Minibinder substitutions against a cyanobacterial DUF29 protein

The target is a DUF29 domain-containing protein from Cyanophyceae.

Target sequence: MEEIIELKQSIISQDWEKSLAIIEELEDMGRQDKLNNLQSFLVILLVHLIKVQVEKRVTKSWRNSIINSLLEIQKRNHLGQKSHYIKKNCWQETFQEALPRALIKASQEIFEGIEVEDLIDSLDQETLRDTTFKLINETYNLKPLEIFDLIKNSFTISTKK

Starting binder: SIPYADMTHSERAREAIASGDIDMIIFNAMLAAHGVDPDDLDTPEGRRALREAEELREEVARQ

Structure prediction before any mutation:
């Protein structure tokens, strides 16, 4: 709010150096908000991929969460018609930032709760990372229904036994 | 040349400043202020950004 007022005043005064600085500040704030939203959906994706790997089963609810988080990531990653806030193959930093929260949340849900250290010891993090990046990379080329079909084919609902 | 649609708001504003295009400075400033993509102006935020850009343009003209 105050930044917008200051921006308008700088333009009226034709103080272009100040105008550019404020525009860049507003862009950084907006980009950070978009990245935070993307990170939040990545946490949801990770929690459910972790649960699938560790519990060795897939529920309808977990598969829906995987689908919905990927669809939200796809929708929110668009910057204009052809660009993205996070480029394909550039998810390493966001993954590293999301992983601790995902581990904590997953540890509270797996087997009605386990210690985070036990989860980390049992988790194949390389497989988790590779699966995560593979699924996210599909969001750059697949339509929403194709993502839905991909996940339904990749994650078969476990039988109740 | 780099396509204008691939530029950030600050890159577009810098180009507009260099060419002396005050209308484009104001346009990109208000898009940045409201977080609006120039390819998606038909939103409540896009309409607000365009209204504020016109108001600011009129204010600058009165100076």
């Amino acid at each position: 709010m105050e930044e917008i007022i200051e921006l308008k005043q700088s333009i009226i005064s034709q103080d272009w150096e100040k105008s550019l600085a404020i525009i860049e500040e507003l862009e950084d704030m907006g980009r950070q908000d978009k990245l935070n939203n993307l990170q939040s959906f990545l946490v949801i994706l990770l929690v459910h991929l972790i649960k699938v790997q560790v519990e060795k089963r897939v529920t309808k609810s977990w598969r829906n969460s995987i689908i919905n988080s990927l669809l939200e990531i796809q929708k929110r990653n668009h910057l204009g018609q052809k660009s993205h806030y996070i480029k394909k193959n550039c998810w390493q930093e966001t993954f590293q930032e999301a992983l601790p929260r995902a581990l904590i949340k997953a540890s509270q849900e797996i087997f009605e709760g386990i210690e985070v250290e036990d989860l980390i010891d049992s988790l194949d993090q390389e497989t988790l990372r590779d699966t995560t990046f593979k699924l996210i990379n599909e969001t750059y080329n697949l339509k929403p229904l194709e993502i839905f079909d991909l996940i339904k084919n990749s994650f078969t609902i476990s039988t109740k036994k | 040349s780099i396509p204008y649609a691939d530029m950030t708001h600050s890159e577009r504003a810098r180009e507009a400043i260099a060419s002396g295009d005050i209308d484009m400075i104001i346009f990109n400033a208000m898009l940045a202020a409201h977080g609006v993509d120039p390819d998606d102006l038909d939103t409540p935020e896009g309409r607000r950004a365009l209204r504020e850009a016109e108001e600011l343009r009129e204010e600058v003209a009165r100076q």

All structures here are modeled, so every effect on binding is a prediction rather than a measurement.

Mutant 1. Binder Glu52, in helix 3, forms a salt bridge with target Lys8. Does p.Glu52Asp reduce predicted affinity?

Result: No, it seems steady. The shorter Asp hardly reaches Lys8, suggesting that the bridge is dispensable here. The starting binder remains the parent, the design to beat, and substitutions carry forward only when they improve on it.

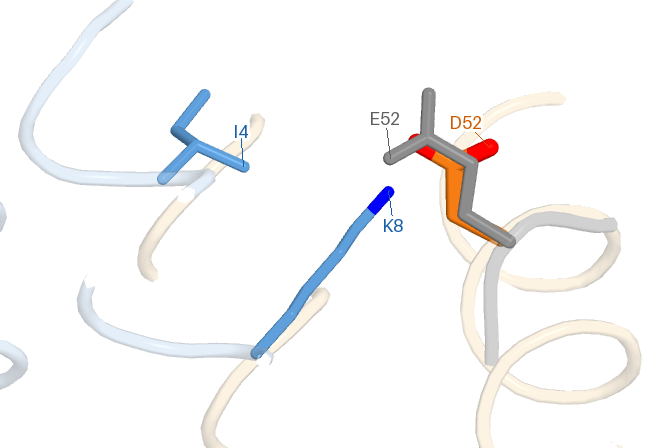
Binder p.Glu52Asp, with the old side chain gray, the new one orange, and target Ile4 and Lys8 blue. Dashes in these pictures mark polar contacts in a single prediction; the description keeps to bonds found in a majority of the models.

Mutant 2. Binder Ile26 touches target Ile11, Asp37 hydrogen-bonds to the target Gly80 backbone, Glu52 pairs with target Lys8, and Glu59 meets target Ile12. Would p.Ile26Lys, p.Asp37Thr, p.Glu52Leu and p.Glu59Asp together be a gain or a loss?

Result: A large predicted loss, with no reliable placement on the target. Lysine's charge against hydrophobic Ile11 is a plausible cause, though untested alone.

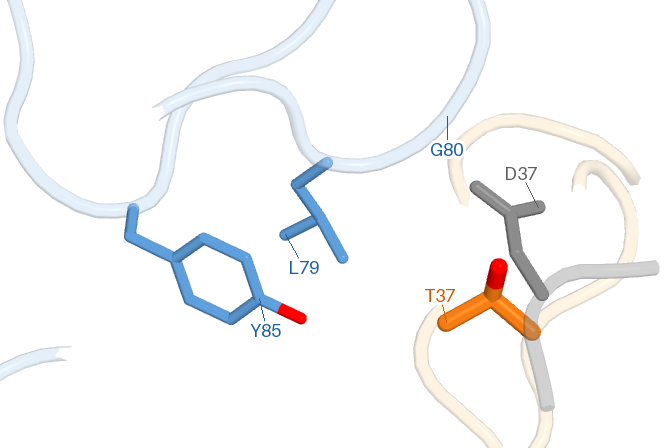
Binder p.Asp37Thr, overlaid on the parent's pose, near target Leu79, Gly80 and Tyr85.

Mutant 3. Binder Asp37 bonds to the target Gly80 backbone from the loop after helix 2. What does p.Asp37His do to affinity?

Result: It raises predicted affinity, and this mutant becomes the parent. His37 trades the hydrogen bond for packing against target Leu79 and Gly80, while binder Asp39 now touches Gly80 and bonds to the target Gln81 backbone. The ring probably suits leucine better than a carboxylate does and helps seat the loop.

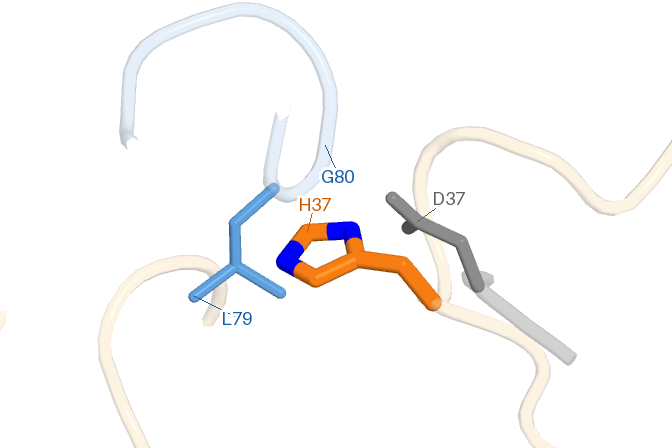
Binder p.Asp37His beside target Leu79 and Gly80.

Mutant 4. Binder Ser10, in helix 1, touches target Glu24 and bonds to target Glu27 through both backbone and hydroxyl. In which direction does p.Ser10Ala push binding?

Result: Nowhere; the prediction stays put. Alanine keeps the packing and the backbone bond, so the hydroxyl appears expendable.

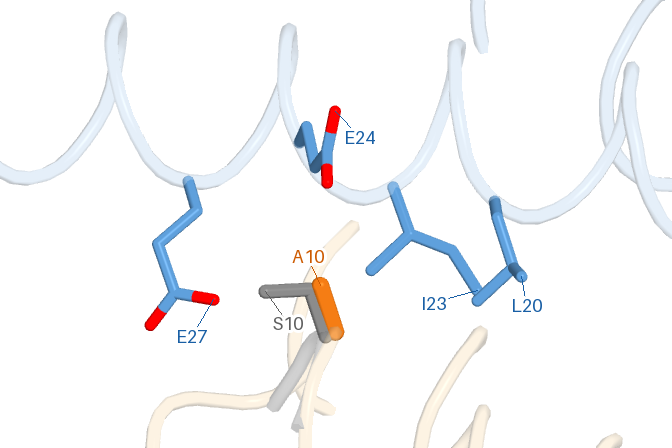
Binder p.Ser10Ala with target Leu20, Ile23, Glu24 and Glu27.

Mutant 5. Binder Ile25, in helix 2, lies against target Trp16. Does p.Ile25Leu weaken binding?

Result: No, modeled affinity holds steady. Leucine reaches target Ile11 as well as Trp16, but either hydrophobic shape seems adequate.

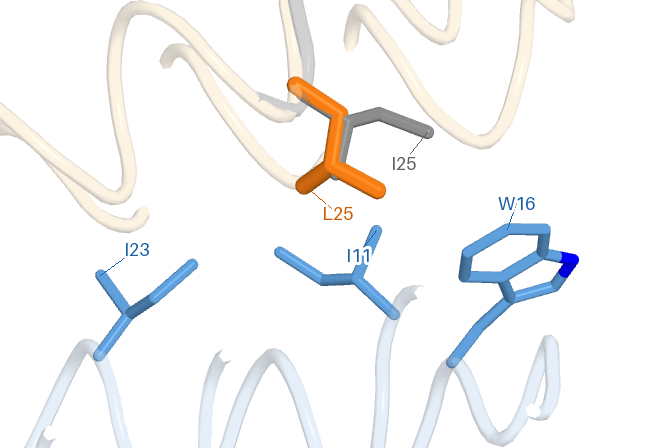
Binder p.Ile25Leu with target Ile11, Trp16 and Ile23.

Mutant 6. Binder Arg14 touches target Leu20 and pairs with Glu24, and binder Ile17 covers target Trp16 and Leu20. Binder Leu56 meets target Lys8, Ile11 and Ile12, the last shared with binder Glu59. Would p.Arg14Trp, p.Ile17Glu, p.Leu56Met and p.Glu59Pro be a gain or a loss?

Result: A large predicted loss, and the binder's position becomes uncertain. Glutamate on a hydrophobic patch and proline within helix 3 are both suspects.

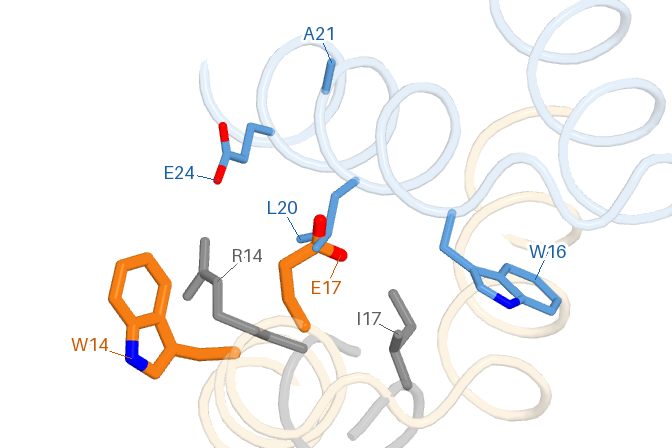
Binder p.Arg14Trp and p.Ile17Glu, overlaid on the parent's pose, near target Trp16, Leu20 and Glu24.

Mutant 7. Binder Val60, late in helix 3, rests on target Ile12. What does p.Val60Phe do to affinity?

Result: It leaves the prediction essentially unchanged. The ring also reaches target Ile11 and Gln14, so there seems to be room here but little reward for filling it.

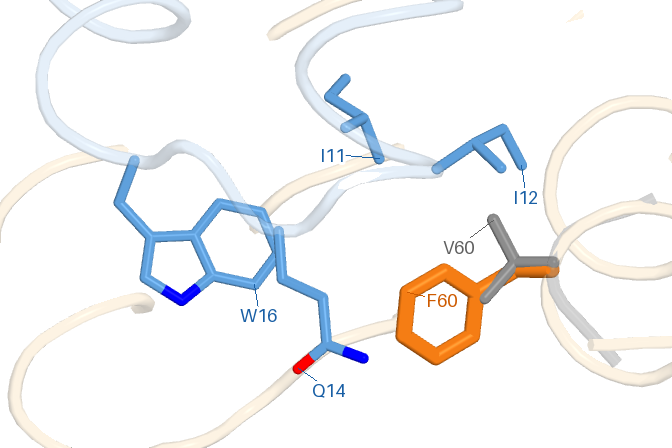
Binder p.Val60Phe with target Ile11, Ile12, Gln14 and Trp16.

Mutant 8. Binder Asp39 touches target Gly80 and Gln81 and bonds to the latter's backbone. In which direction does p.Asp39Val push binding?

Result: Downward, in the model. Valine retains the packing, but its side chain cannot accept a hydrogen bond, which likely explains the drop.

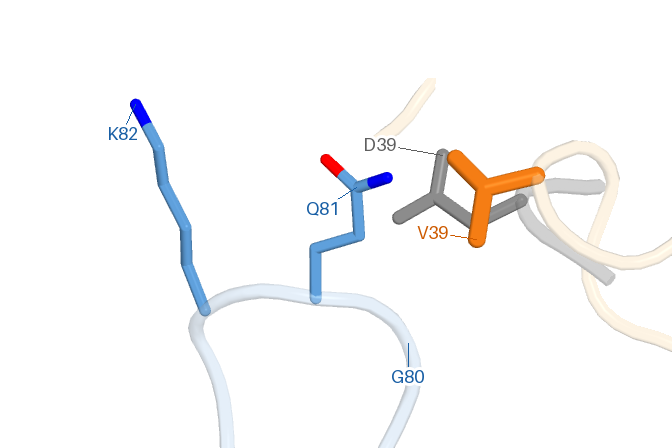
Binder p.Asp39Val with target Gly80, Gln81 and Lys82.

Mutant 9. Binder Ile17 covers target Trp16 and Leu20, Ala33 touches target Ile4, and Glu59 and Gln63 meet target Ile12. Do p.Ile17Met, p.Ala33Met, p.Glu59Ala and p.Gln63Lys reduce affinity?

Result: Yes, predicted affinity falls. Met17 adds target Glu17, Met33 adds target Leu7 and Lys8, and Lys63 keeps Ile12, which Ala59 only grazes. Binder Arg14, Met30 and Asp39 lose packing, so the added bulk may shift the fit.

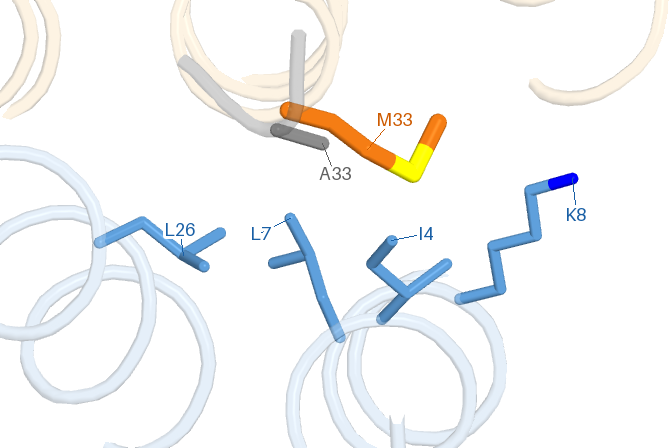
Binder p.Ala33Met with target Ile4, Leu7, Lys8 and Leu26.

Mutant 10. Binder His9 and Ser10 touch or bond to target Glu27, Ser10 also meets target Glu24, and Ile25 lies on target Trp16. Binder Gly35, in the loop, has no lasting contact. Would p.His9Leu, p.Ser10Ala, p.Ile25Val and p.Gly35Asn be a gain or a loss?

Result: A predicted gain, and all four enter the new parent. Leu9 and Ala10 keep their backbone bonds to Glu27, and Val25 keeps Trp16. Asn35 packs against target Gly30 and bonds to its backbone, while binder Arg14 loses its bridge to Glu24. The asparagine's new anchor is an attractive explanation, but it is never tested alone.

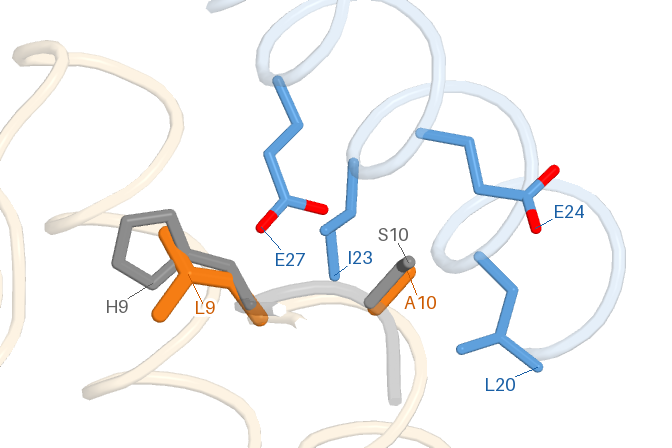
Binder p.Ser10Ala and p.His9Leu with target Leu20, Ile23, Glu24 and Glu27.

Mutant 11. Binder Ala13, in helix 1, grazes target Leu20 and Ile23. In the loop, Asn35 holds target Gly30, His37 target Leu79 and Gly80, and Asp39 target Gly80 and Gln81. What do p.Ala13Val, p.Asn35Gly, p.His37Asp and p.Asp39Gly do to affinity?

Result: They lower predicted affinity sharply. Val13 packs against Leu20 and Ile23, but both glycines lose contact and Asp37 only brushes Gly80. Releasing the loop probably outweighs the added packing.

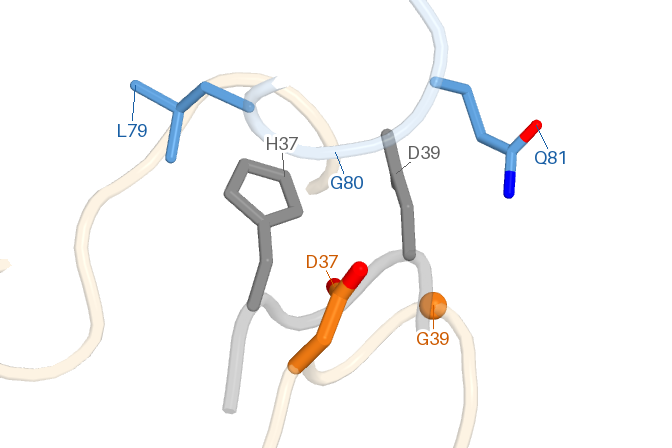
Binder p.His37Asp and p.Asp39Gly with target Leu79, Gly80 and Gln81.

Mutant 12. Binder Ala13, Asn35 and His37 start with those same contacts, and Glu52 pairs with target Lys8. In which direction do p.Ala13Ile, p.Asn35Gly, p.His37Asp and p.Glu52Leu push binding?

Result: Far downward, by prediction. Ile13 meets target Leu20 and Ile23, but binder Ala29 loses target Leu7 and Ile23. Gly35 and Leu52 make no lasting contact, and Asp37 makes little. Crowding and a loosened loop may both contribute.

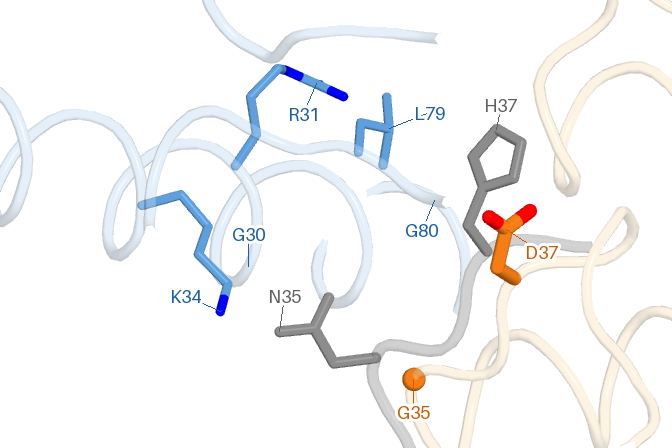
Binder p.His37Asp and p.Asn35Gly with target Gly30, Lys34, Leu79 and Gly80.

Mutant 13. Binder Ala10 meets target Glu24 and Glu27, Ala13 grazes target Leu20 and Ile23, and Asn35 and Asp39 bond to the target backbone. Do p.Ala10Gln, p.Ala13Tyr, p.Asn35Tyr and p.Asp39His reduce affinity?

Result: Yes, modeled affinity drops greatly. Gln10 bonds to target Glu27 and Tyr13 to target Ser19, but Tyr35 and His39 lack the loop's hydrogen bonds. Binder Ile17, Ile26 and Ala29 lose hydrophobic contacts, perhaps because Tyr13 props the helices apart.

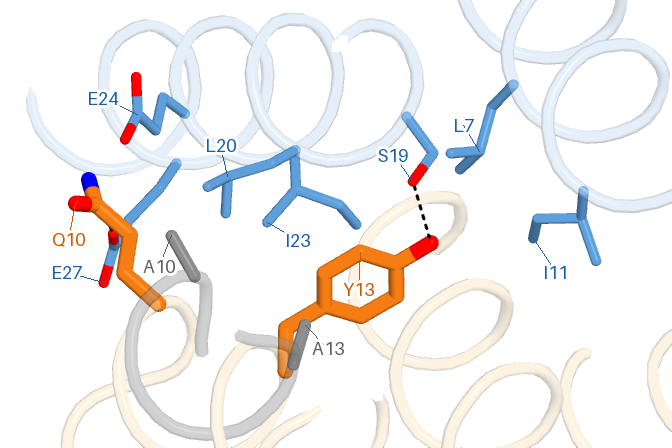
Binder p.Ala13Tyr and p.Ala10Gln with target Ser19, Leu20, Ile23, Glu24 and Glu27.

Mutant 14. Binder Ala29, in helix 2, sits against target Leu7 and Ile23. Would p.Ala29Leu be a gain or a loss?

Result: A large predicted loss. Leucine keeps Ile23 and reaches target Ile11, Trp16 and Ser19 instead of Leu7, while binder Leu9, Ala10 and Ala33 lose packing. The site appears too tight, so the larger side chain displaces its neighbors.

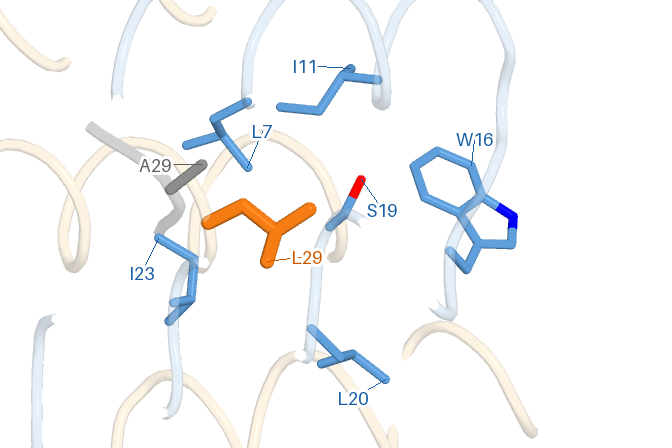
Binder p.Ala29Leu with target Leu7, Ile11, Trp16, Ser19 and Ile23.

Mutant 15. Binder Ala10 meets target Glu24 and Glu27, Asn35 bonds to target Gly30, Asp40 brushes target Gly80, and Glu52 pairs with target Lys8. What do p.Ala10Gly, p.Asn35Ile, p.Asp40Asn and p.Glu52Asp do to affinity?

Result: They lower it in the model. Asp52 keeps the bridge this time, and Asn40 stays marginal. Gly10 loses Glu24, and both Ile35 and the unchanged Asp39 are left without hydrogen bonds to the target. Weaker loop anchoring could be responsible, as could glycine's poor helix propensity.

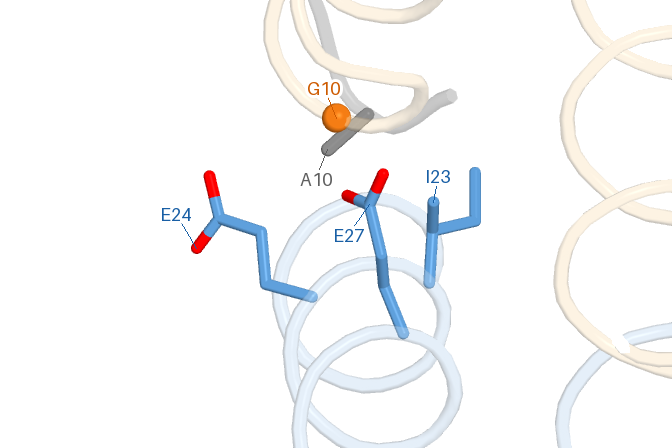
Binder p.Ala10Gly with target Ile23, Glu24 and Glu27.

Mutant 16. Binder Arg14 touches target Leu20, Ala29 target Leu7 and Ile23, Asp39 target Gly80 and Gln81, and Val60 target Ile12. In which direction do p.Arg14Phe, p.Ala29Tyr, p.Asp39Glu and p.Val60Trp push binding?

Result: Steeply downward in the prediction, with no dependable bound arrangement. Tyr29 is the leading suspect, since even leucine seems too large there.

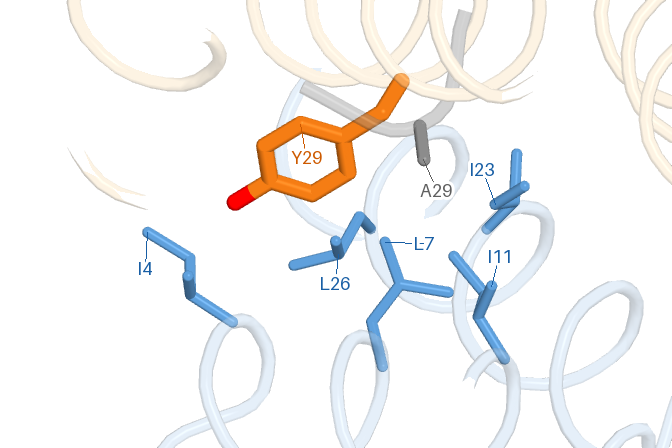
Binder p.Ala29Tyr with target Ile4, Leu7, Ile11, Ile23 and Leu26.

Mutant 17. Binder Ala10 touches target Glu24 and bonds through its backbone to target Glu27. Does p.Ala10Asn reduce affinity?

Result: No, predicted affinity seems steady. Asparagine keeps both contacts and adds a bond to the target Leu20 backbone, which may merely repay the cost of shedding water.

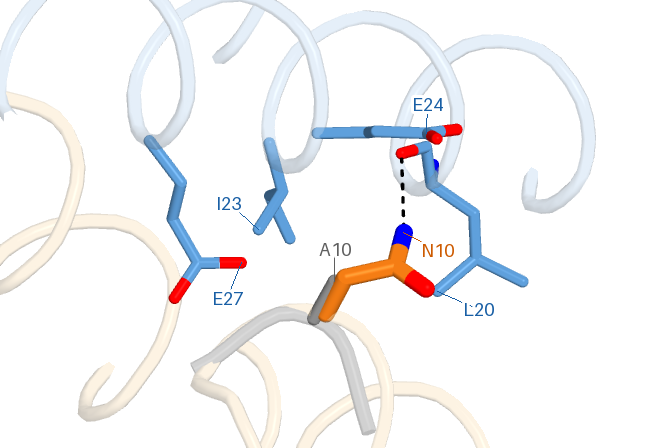
Binder p.Ala10Asn with target Leu20, Ile23, Glu24 and Glu27.

Mutant 18. Binder Leu9 touches and bonds to target Glu27, while Asn35, His37 and Asp39 hold target Gly30 and the Leu79 to Gln81 loop. Would p.Leu9Trp, p.Asn35Leu, p.His37Asn and p.Asp39Ser be a gain or a loss?

Result: A large predicted loss. Trp9 preserves the Glu27 contacts, but Leu35 packs without bonding, Asn37 only skims the target, and Ser39 disengages. The binder's loop is the likelier source of the decline.

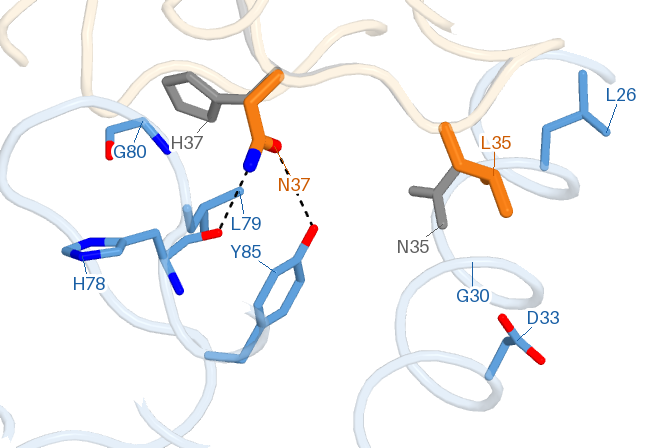
Binder p.Asn35Leu and p.His37Asn with target Gly30, His78, Leu79, Gly80 and Tyr85.

Mutant 19. Binder Leu9 meets target Glu27, Ala13 grazes target Leu20 and Ile23, Met24 has no lasting contact, and Asp39 bonds to target Gln81. What do p.Leu9Tyr, p.Ala13Val, p.Met24Ala and p.Asp39Gly do to affinity?

Result: They lower expected affinity markedly. Tyr9 keeps Glu27, Val13 packs against Leu20 and Ile23, and Ala24 stays clear of the target. Gly39 loses the bond and binder Ile26 loses target Ile11, so lost anchoring and crowding may again combine.

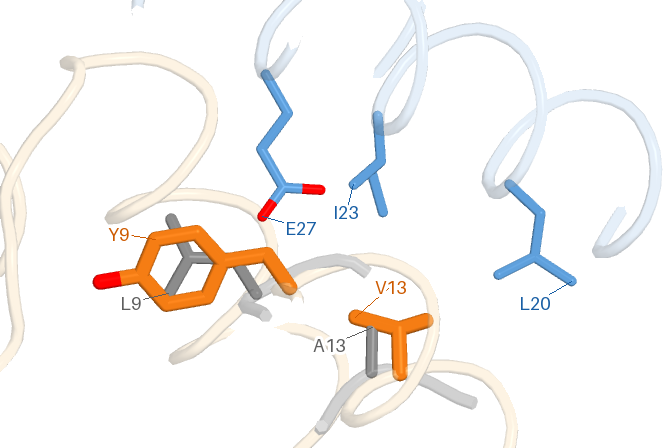
Binder p.Leu9Tyr and p.Ala13Val with target Leu20, Ile23 and Glu27.

The best design is mutant 10, carrying p.His9Leu, p.Ser10Ala, p.Ile25Val, p.Gly35Asn and p.Asp37His. It is predicted to bind far better than the starting binder, with a confidently modeled interface.

Final binder: SIPYADMTLAERAREAIASGDIDMVIFNAMLAAHNVHPDDLDTPEGRRALREAEELREEVARQ

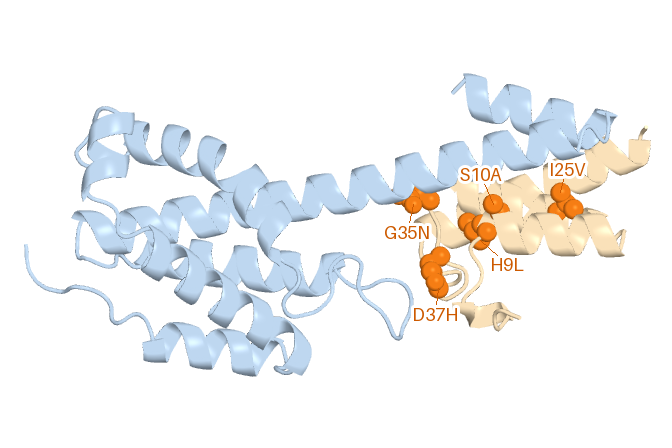
The final complex, with the target pale blue, the binder pale orange, and side chains that differ from the start as orange spheres.

The predictions favor close hydrophobic coverage of target Ile4, Leu7, Ile11, Ile12, Trp16, Leu20 and Ile23. Binder Ile17, Ile22, Val25, Ile26 and Leu56 supply much of it, alongside small alanines at 29 and 33. Avoid bulk at binder position 29, and treat enlargement at 13 or 33 and charge at 17 or 26 with caution, though these appear only in combinations.

In the binder's loop, the predictions favor His37 against target Leu79 and Gly80, Asp39 bonding to the target Gln81 backbone and, less certainly, Asn35 bonding to the target Gly30 backbone. Avoid swapping those polar anchors for side chains that only pack. Binder positions 9 and 10 meet target Glu27 through their backbones, and 10 accepts Ser, Ala or Asn. The salt bridges to target Lys8 and Glu24 appear secondary, and extra contacts are poor compensation for disturbing the existing fit.